The target is DmsG, the surface localized dimethyl sulfoxide reductase chaperone from Shewanella.

Target sequence: MKKINLTTLNELKAISNVLHSVLMIYPEAELLNQLKEQHLAKDWPRLTNSKRESQALDELSRFLKQWSDNNDELIKLKLDYGTVFYGPNTPKATPWGSTYLSPSQLLNDSSTIELKYFYAKHGINVKAESNEPIDHIGLIMAVINFLLEKMIENPSIDDYRLILTELLETHFLPWGNRCLQLAYENSESDYYKGFSNLGLEFFEFLIKAFNLQVKIRSIYR

Starting minibinder sequence: MTDLERFEERYFQEMAEHWVEQAEDPDDPEAIERYFQEVLEHYREIVGPDADEDDVRRRFLEALARL

A model of the two together, with the target as the first chain:
Amino acid sequence: MKKINLTTLNELKAISNVLHSVLMIYPEAELLNQLKEQHLAKDWPRLTNSKRESQALDELSRFLKQWSDNNDELIKLKLDYGTVFYGPNTPKATPWGSTYLSPSQLLNDSSTIELKYFYAKHGINVKAESNEPIDHIGLIMAVINFLLEKMIENPSIDDYRLILTELLETHFLPWGNRCLQLAYENSESDYYKGFSNLGLEFFEFLIKAFNLQVKIRSIYR
Amino acid sequence: MTDLERFEERYFQEMAEHWVEQAEDPDDPEAIERYFQEVLEHYREIVGPDADEDDVRRRFLEALARL
Repeated sequence: MKKINLTTLNELKAISNVLHSVLMIYPEAELLNQLKEQHLAKDWPRLTNSKRESQALDELSRFLKQWSDNNDELIKLKLDYGTVFYGPNTPKATPWGSTYLSPSQLLNDSSTIELKYFYAKHGINVKAESNEPIDHIGLIMAVINFLLEKMIENPSIDDYRLILTELLETHFLPWGNRCLQLAYENSESDYYKGFSNLGLEFFEFLIKAFNLQVKIRSIYR
Repeated sequence: MTDLERFEERYFQEMAEHWVEQAEDPDDPEAIERYFQEVLEHYREIVGPDADEDDVRRRFLEALARL
């Protein structure tokens, strides 16, 4: 397997951090202001150069151009997030892996236990920023970010790449694409539509760049 | 209709659809009220604690009636 260069690793790390921030919690005005000010859509790394990637960046560019820091604009995004990712009901794009991987579609199934064991085996401590189950897509983005940082800091050590490979092949990518496909289909805002598509492009790039063999699982959602 | 109103109508439509999909008896008034209280709490977290309960109830029930 060819080594992924440092520039690409830094780009992937930055993308995982943004996806963590976008997917983990309700939107906050501070994040939206930062994304607009930093010209996120212009500066987003071009990973795949696909039509889906360019469409997502066009959608986000239009959204950020029109976005203003006022309460009504933020409430619109919070309503979208609350419908798509959070609750009080079963979200349209449930962010927890067990809801896809179990016939019961409940939280904290055997796949969640497998992920807990995998993290414990590798000394990965997922401290919840909230009370979310550890298989929340936002928390998994944070673990991807952590592992990419470790790879950047330790370029001669192959262990972190192997841990990331198993996380992606076994624990996340069997359901992660379906989650963001549902998020794209069910969100109203160009903000969440755009980030859903950018997340899907990120997953596609990870598969190619790390030469992943994603395990095929039955999906119940 | 404003953009915010469109997002709010979508929100209540989704809450009503979820209720019908999961409820054992979707016409049970006590069960509807328990679920509505969860919707109200969630909505107030998003828009603020001062959202009027009677107005939110009316909007939820209107969405439910359209199904």

Every structure and binding effect described here is inferred by computation, and none is measured.

After F7E, the predicted affinity for the target is much lower. F7, in the binder's first helix, lies against target K76, D80, E188 and S189; with glutamate there, the binder cannot be placed reliably. A negative charge beside D80 and E188 is probably a poor substitute for an aromatic ring. The starting design remains the template, meaning the best design so far, on which the next mutations are made.

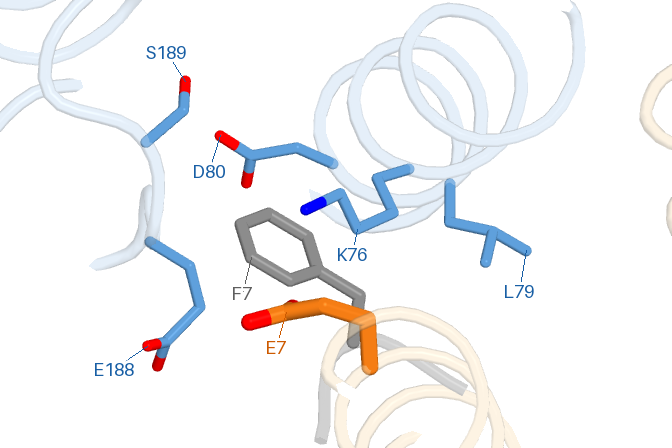
F7E beside target K76, L79, D80, E188 and S189, with the old side chain in gray, the new one in orange and target residues in blue. These views use one predicted model apiece and draw its polar contacts as dashes; the text follows the consensus of the predictions, so the two can differ.

For M15T, the computed call is worse. Binder M15 reaches from the first helix to target loop residues P88 and N89, whereas threonine touches only P88. The salt bridge from binder E14 to target K92 also disappears. The short, branched side chain seems to cover this loop less well, so M15 stays.

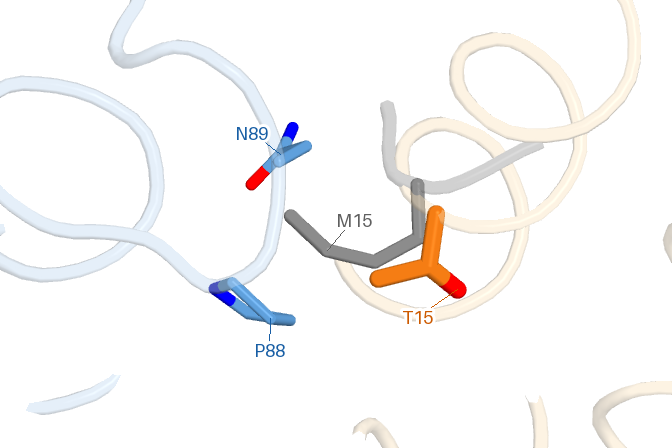
M15T with target P88 and N89.

F7L is annotated as affinity-reducing in the prediction. Leucine keeps the contacts with target K76 and E188 but gives up D80 and S189, and binder D3 loses its salt bridge to K76. Hydrophobic character alone appears insufficient here; a flat ring may fit better. The template is unchanged.

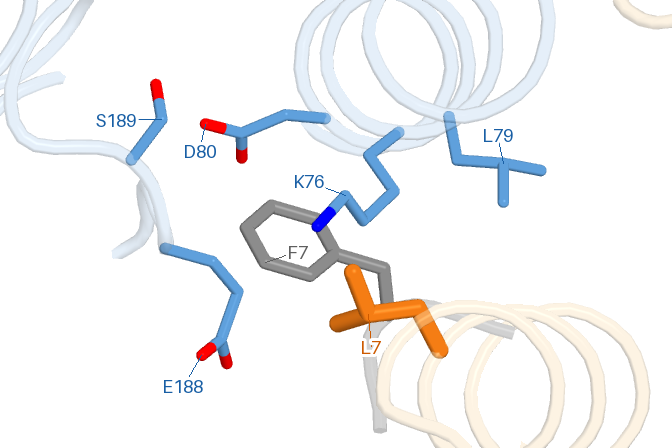
F7L with target K76, L79, D80, E188 and S189.

After F7H and Y43F together, the modelled affinity is higher. Histidine keeps a ring at binder position 7, though it touches only target K76. In the second helix, F43 rests on target L79 as the tyrosine did. A polar ring may suit the charged surroundings of K76, and shedding a hydroxyl may suit the nonpolar L79, but neither mutation can be credited separately. Both enter the template.

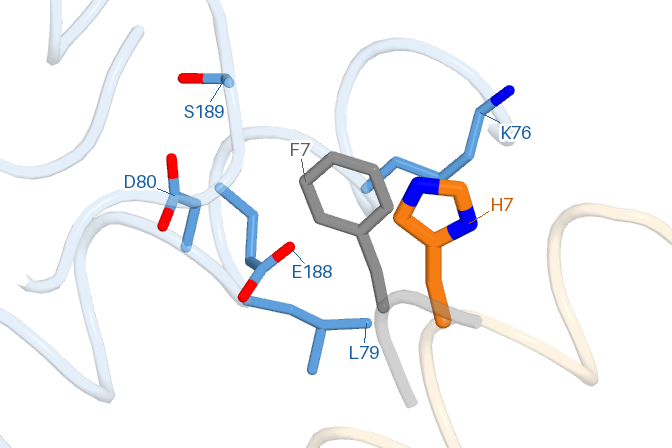
F7H with target K76, L79, D80, E188 and S189.

For L4H with V39I, the predicted call is much worse. In the template, binder L4 lies against target D72 and I75, while V39 only grazes target P88. The new design has no dependable pose. A polar ring may fit badly beside I75, or the extra methyl at 39 may crowd the second helix. Neither mutation is kept.

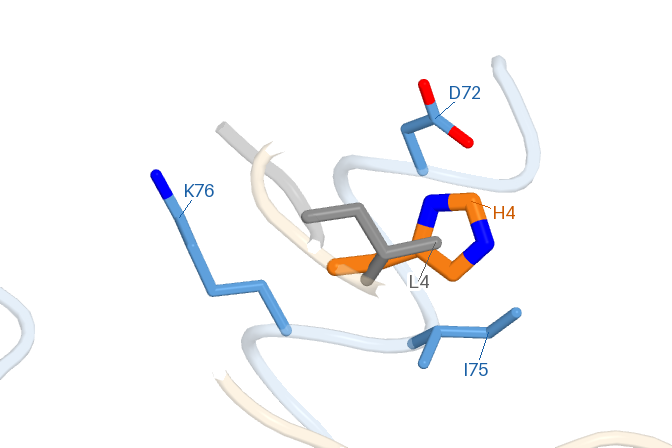
L4H with target D72, I75 and K76.

The computed annotation for H7I with H42Q is strongly affinity-reducing. Isoleucine still touches target K76. The larger contact change is in the binder's second helix, where H42 hydrogen-bonds to target Y26 and nestles against G82, Y86, G87 and P88, while glutamine retains only G87. Losing that ring plausibly hurts, although position 7 loses its ring too. Both histidines stay.

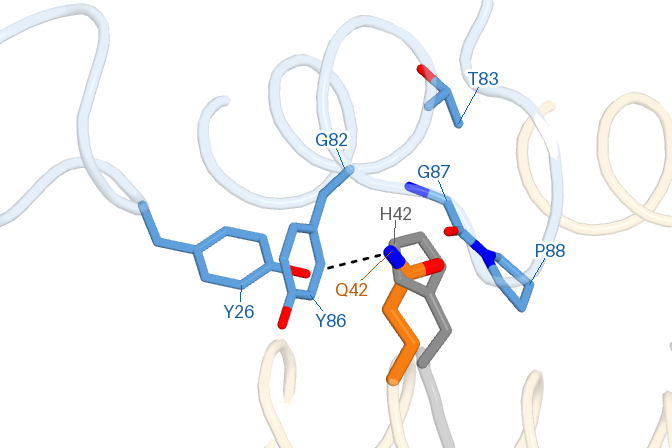
H42Q with target Y26, G82, T83, Y86, G87 and P88.

After E14A, the expected affinity is higher. Binder E14 forms a salt bridge with target K92; alanine instead sits against target T83. Binder E17 takes over the pairing with K92, and binder H18 gains contact with target P91. A salt bridge can evidently be expendable when a neighbor replaces it, and the small, helix-favoring alanine may fit more easily against T83. A14 joins the template.

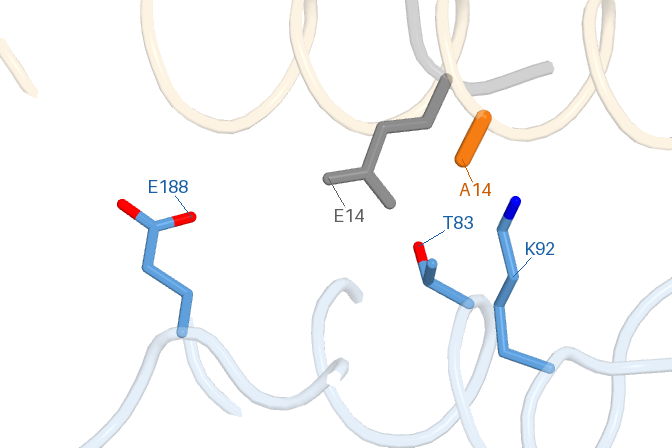
E14A with target T83, K92 and E188.

For E38R, the modelled call is no real difference. E38, in the binder's second helix, only brushes target P88 and N89, while arginine makes fuller contact with P88. Tolerance of a charge reversal suggests a peripheral position with no charged partner to satisfy. The template keeps E38.

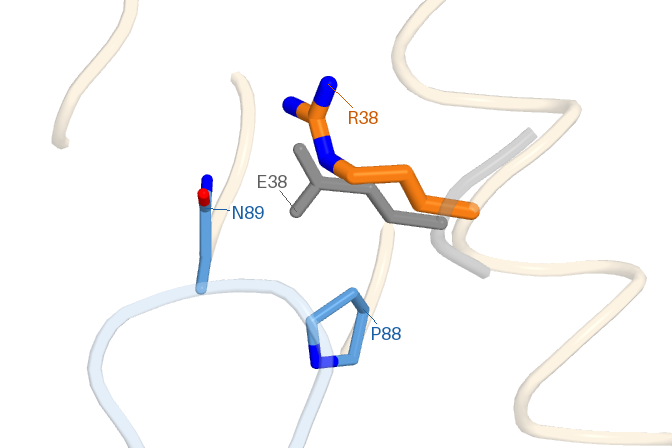
E38R with target P88 and N89.

Y35H with I46E is annotated as strongly affinity-reducing in the model. In the template's second helix, Y35 covers target P88 and N89, and I46 fits against target Y26, K78 and L79. With both mutations, no trustworthy complex emerges. Burying a carboxylate against Y26 and L79 would be costly even with K78 nearby, though this pair does not isolate that effect. Both are discarded.

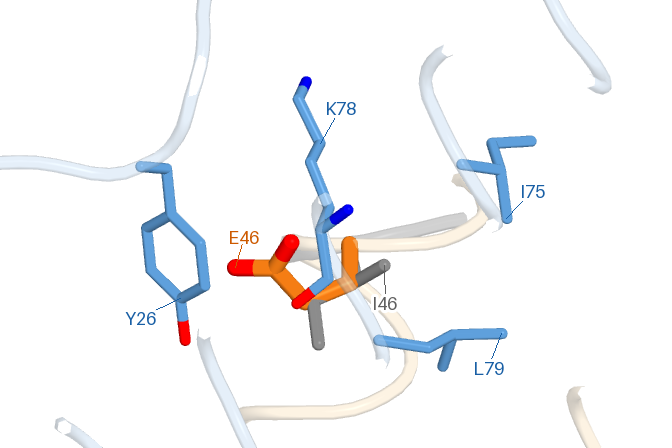
I46E with target Y26, I75, K78 and L79, the variant laid onto the earlier design's pose.

After Y35D, the predicted affinity is about the same. The binder trades the ring's contact with target P88 and N89 for a hydrogen bond from aspartate to N89. Position 35 therefore seems not to need a large aromatic group, which makes I46E the likelier cause of the previous loss. Y35 is retained.

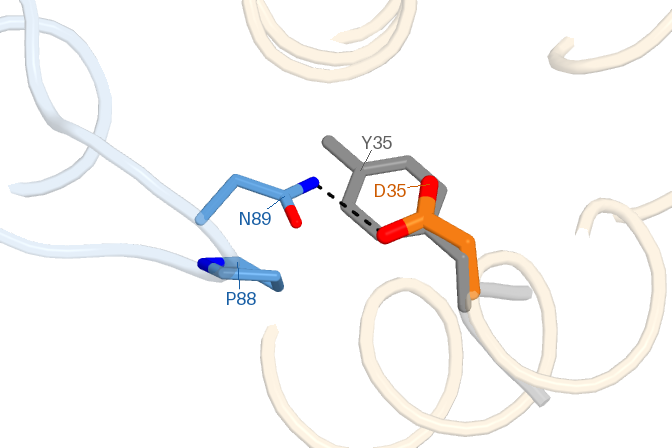
Y35D with target P88 and N89.

For H42Y, the computed call is essentially no difference. Tyrosine gives up histidine's hydrogen bonds to target Y26 and the Y86 backbone, along with its contacts to G87 and P88. It still lies against G82 and Y86, leans on Y26, and hydrogen-bonds to the backbone of K78 and G82. Either ring, with its polar group, apparently serves this site. The template keeps H42.

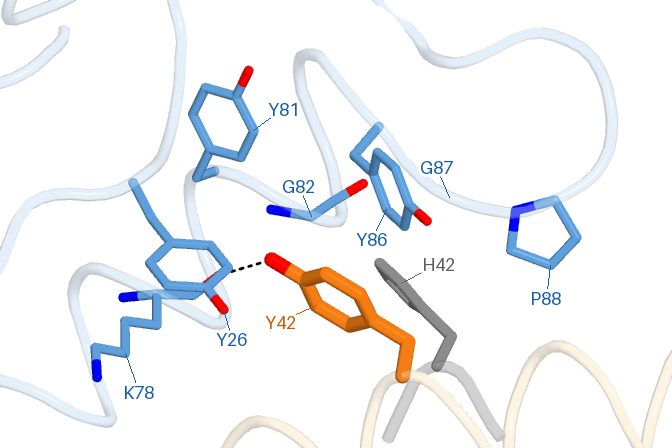
H42Y with target Y26, K78, Y81, G82, Y86, G87 and P88.

H42Y with V47F is predicted to be strongly affinity-reducing. Binder V47 makes only glancing contact with target I75, and the double mutant has no reliable placement, so its contacts cannot be read. Because H42Y alone is neutral, the loss points to V47F, either by itself or alongside the tyrosine. Phenylalanine may be too bulky there. The template stands.

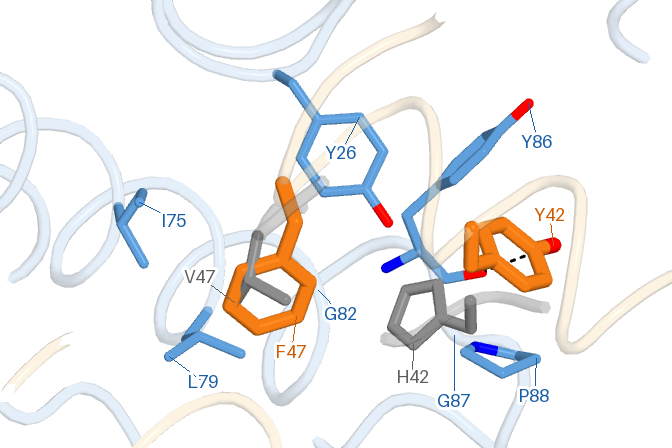
H42Y and V47F with target Y26, I75, L79, G82, Y86, G87 and P88.

After L4W and E17N, the modelled affinity is much lower. In the template, binder L4 touches target D72 and I75, and binder E17 supplies the salt bridge to target K92. The mutant's pose is too uncertain to interpret. Tryptophan may overfill its site, and asparagine removes the charge that pairs with K92; either could contribute. Neither is carried forward.

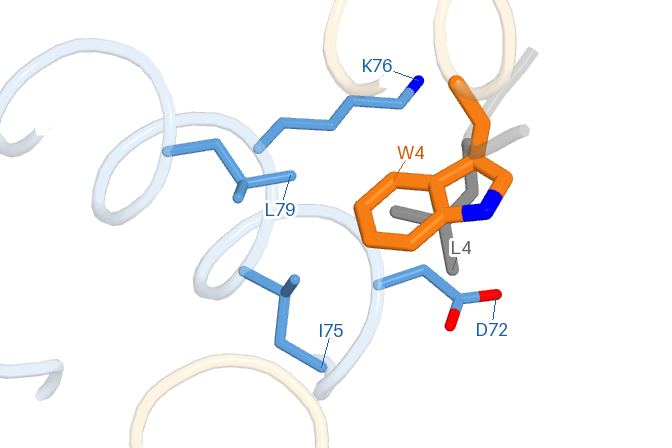
L4W with target D72, I75, K76 and L79.

For L4V with H18R, the predicted call is much better. Binder V4 touches target D72 and K76, where leucine touched D72 and I75. Binder H18 rests against target P91 and K92, whereas arginine runs along N89, T90 and P91 and hydrogen-bonds to the backbone of T83, Y86, P88 and T90. Its guanidinium group is well suited to donating hydrogen bonds to a loop's carbonyl oxygens. That network may outweigh the loss of the salt bridges from binder E17 and E21 to K92, though valine's share is unknown. Both mutations enter the template.

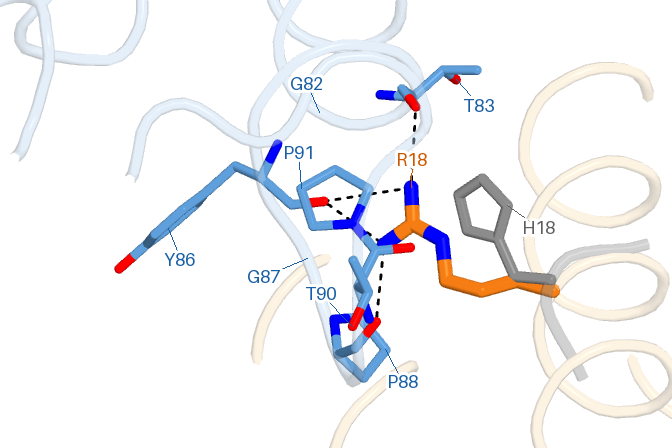
H18R with target G82, T83, Y86, G87, P88, T90 and P91.

The computed annotation for R18I is strongly affinity-reducing. Isoleucine touches target P91 and K92, but its side chain cannot form arginine's backbone hydrogen bonds. The salt bridge from binder E17 to K92 returns without making up the loss. This single mutation shows that the prediction depends heavily on R18, probably through its reach and hydrogen bonding. R18 stays.

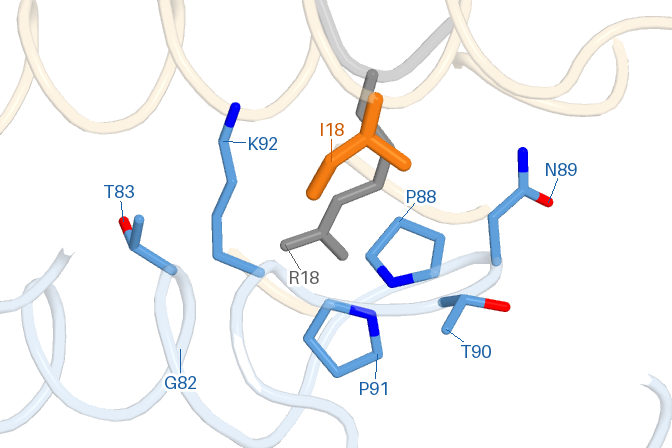
R18I with target G82, T83, P88, N89, T90, P91 and K92.

After V4I and W19K, the expected affinity is lower. Isoleucine shifts binder position 4 from target D72 toward I75 while keeping K76, and position 19 only skims target N89 with either side chain. Binder E8 and Y11 lose contact with target L79 and G82, respectively, but binder R18 and H42 gain hydrogen bonds. These mixed changes give no clear explanation. The template is unchanged.

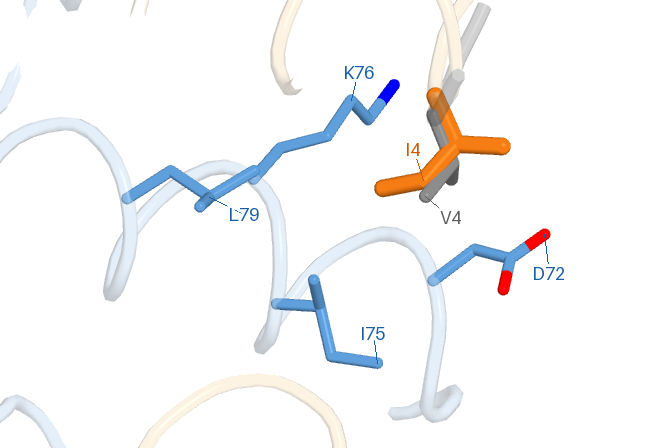
V4I with target D72, I75, K76 and L79.

For R10K with V47F, the modelled call is much worse. Binder R10 forms a salt bridge with target E188, which lysine scarcely reaches. F47 extends beyond valine's contact with target I75 to L79. Meanwhile, binder D3 loses its salt bridge to target K76 and ends up near the like-charged D72. The bulky ring may displace the binder, consistent with the earlier V47F design, but the loss at E188 could also matter. Both mutations are dropped.

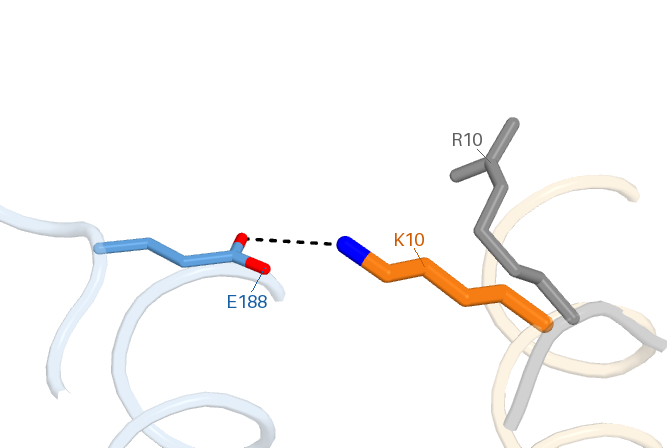
R10K with target E188, the old binder laid onto the new pose.

R18Y with Y35R is annotated as strongly affinity-reducing in the prediction. Tyrosine at binder position 18 touches target N89, P91 and K92, but of arginine's backbone hydrogen bonds it keeps only the one to T83. Binder R35 preserves contact with target P88 and N89 and adds a hydrogen bond to N89. Given the earlier R18I and Y35D results, losing R18 is the more likely cause. Neither mutation is kept.

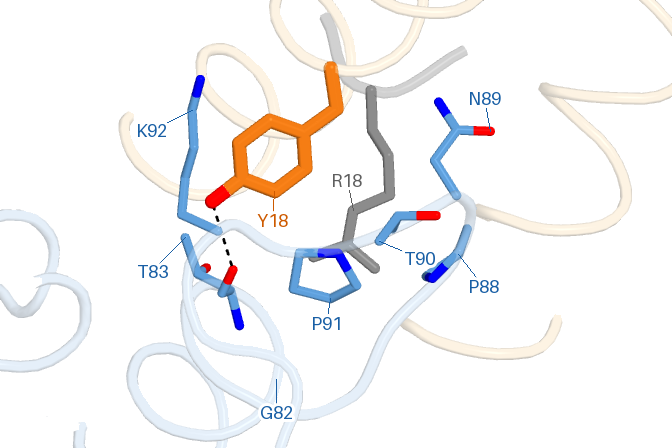
R18Y with target G82, T83, P88, N89, T90, P91 and K92.

The best design overall carries L4V, F7H, E14A, H18R and Y43F. It is predicted to bind far better than the starting design, and its interface is modelled with confidence.

Final sequence: MTDVERHEERYFQAMAERWVEQAEDPDDPEAIERYFQEVLEHFREIVGPDADEDDVRRRFLEALARL

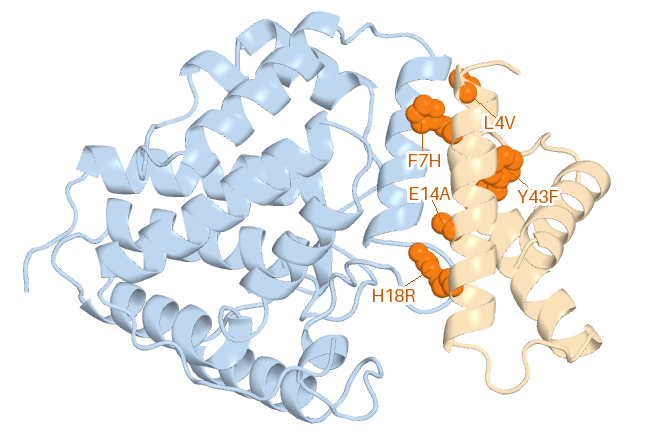
The final complex, with the target in pale blue, the binder in pale orange and side chains that differ from the start as orange spheres.

Against this target, the predictions most clearly favor arginine at binder position 18, hydrogen-bonding to the target backbone from T83 to T90. Nearby, they favor a small alanine at 14 against T83, methionine at 15 against P88, and histidine or tyrosine at 42 near Y86.

Along the target helix bearing I75 to L79, the favored design places valine at binder position 4, a histidine ring at 7, and hydrophobic F43, I46 and V47. Binder D3 and R10 pair with target K76 and E188. Much of this support comes from paired mutations or contacts alone, so individual contributions remain uncertain.

Binder positions 35 and 38 appear tolerant, and salt bridges to target K92 appear dispensable. The predictions argue against glutamate or leucine at 7, threonine at 15 and replacing R18, and, less directly, against charge at 46 and bulky rings at 4 or 47.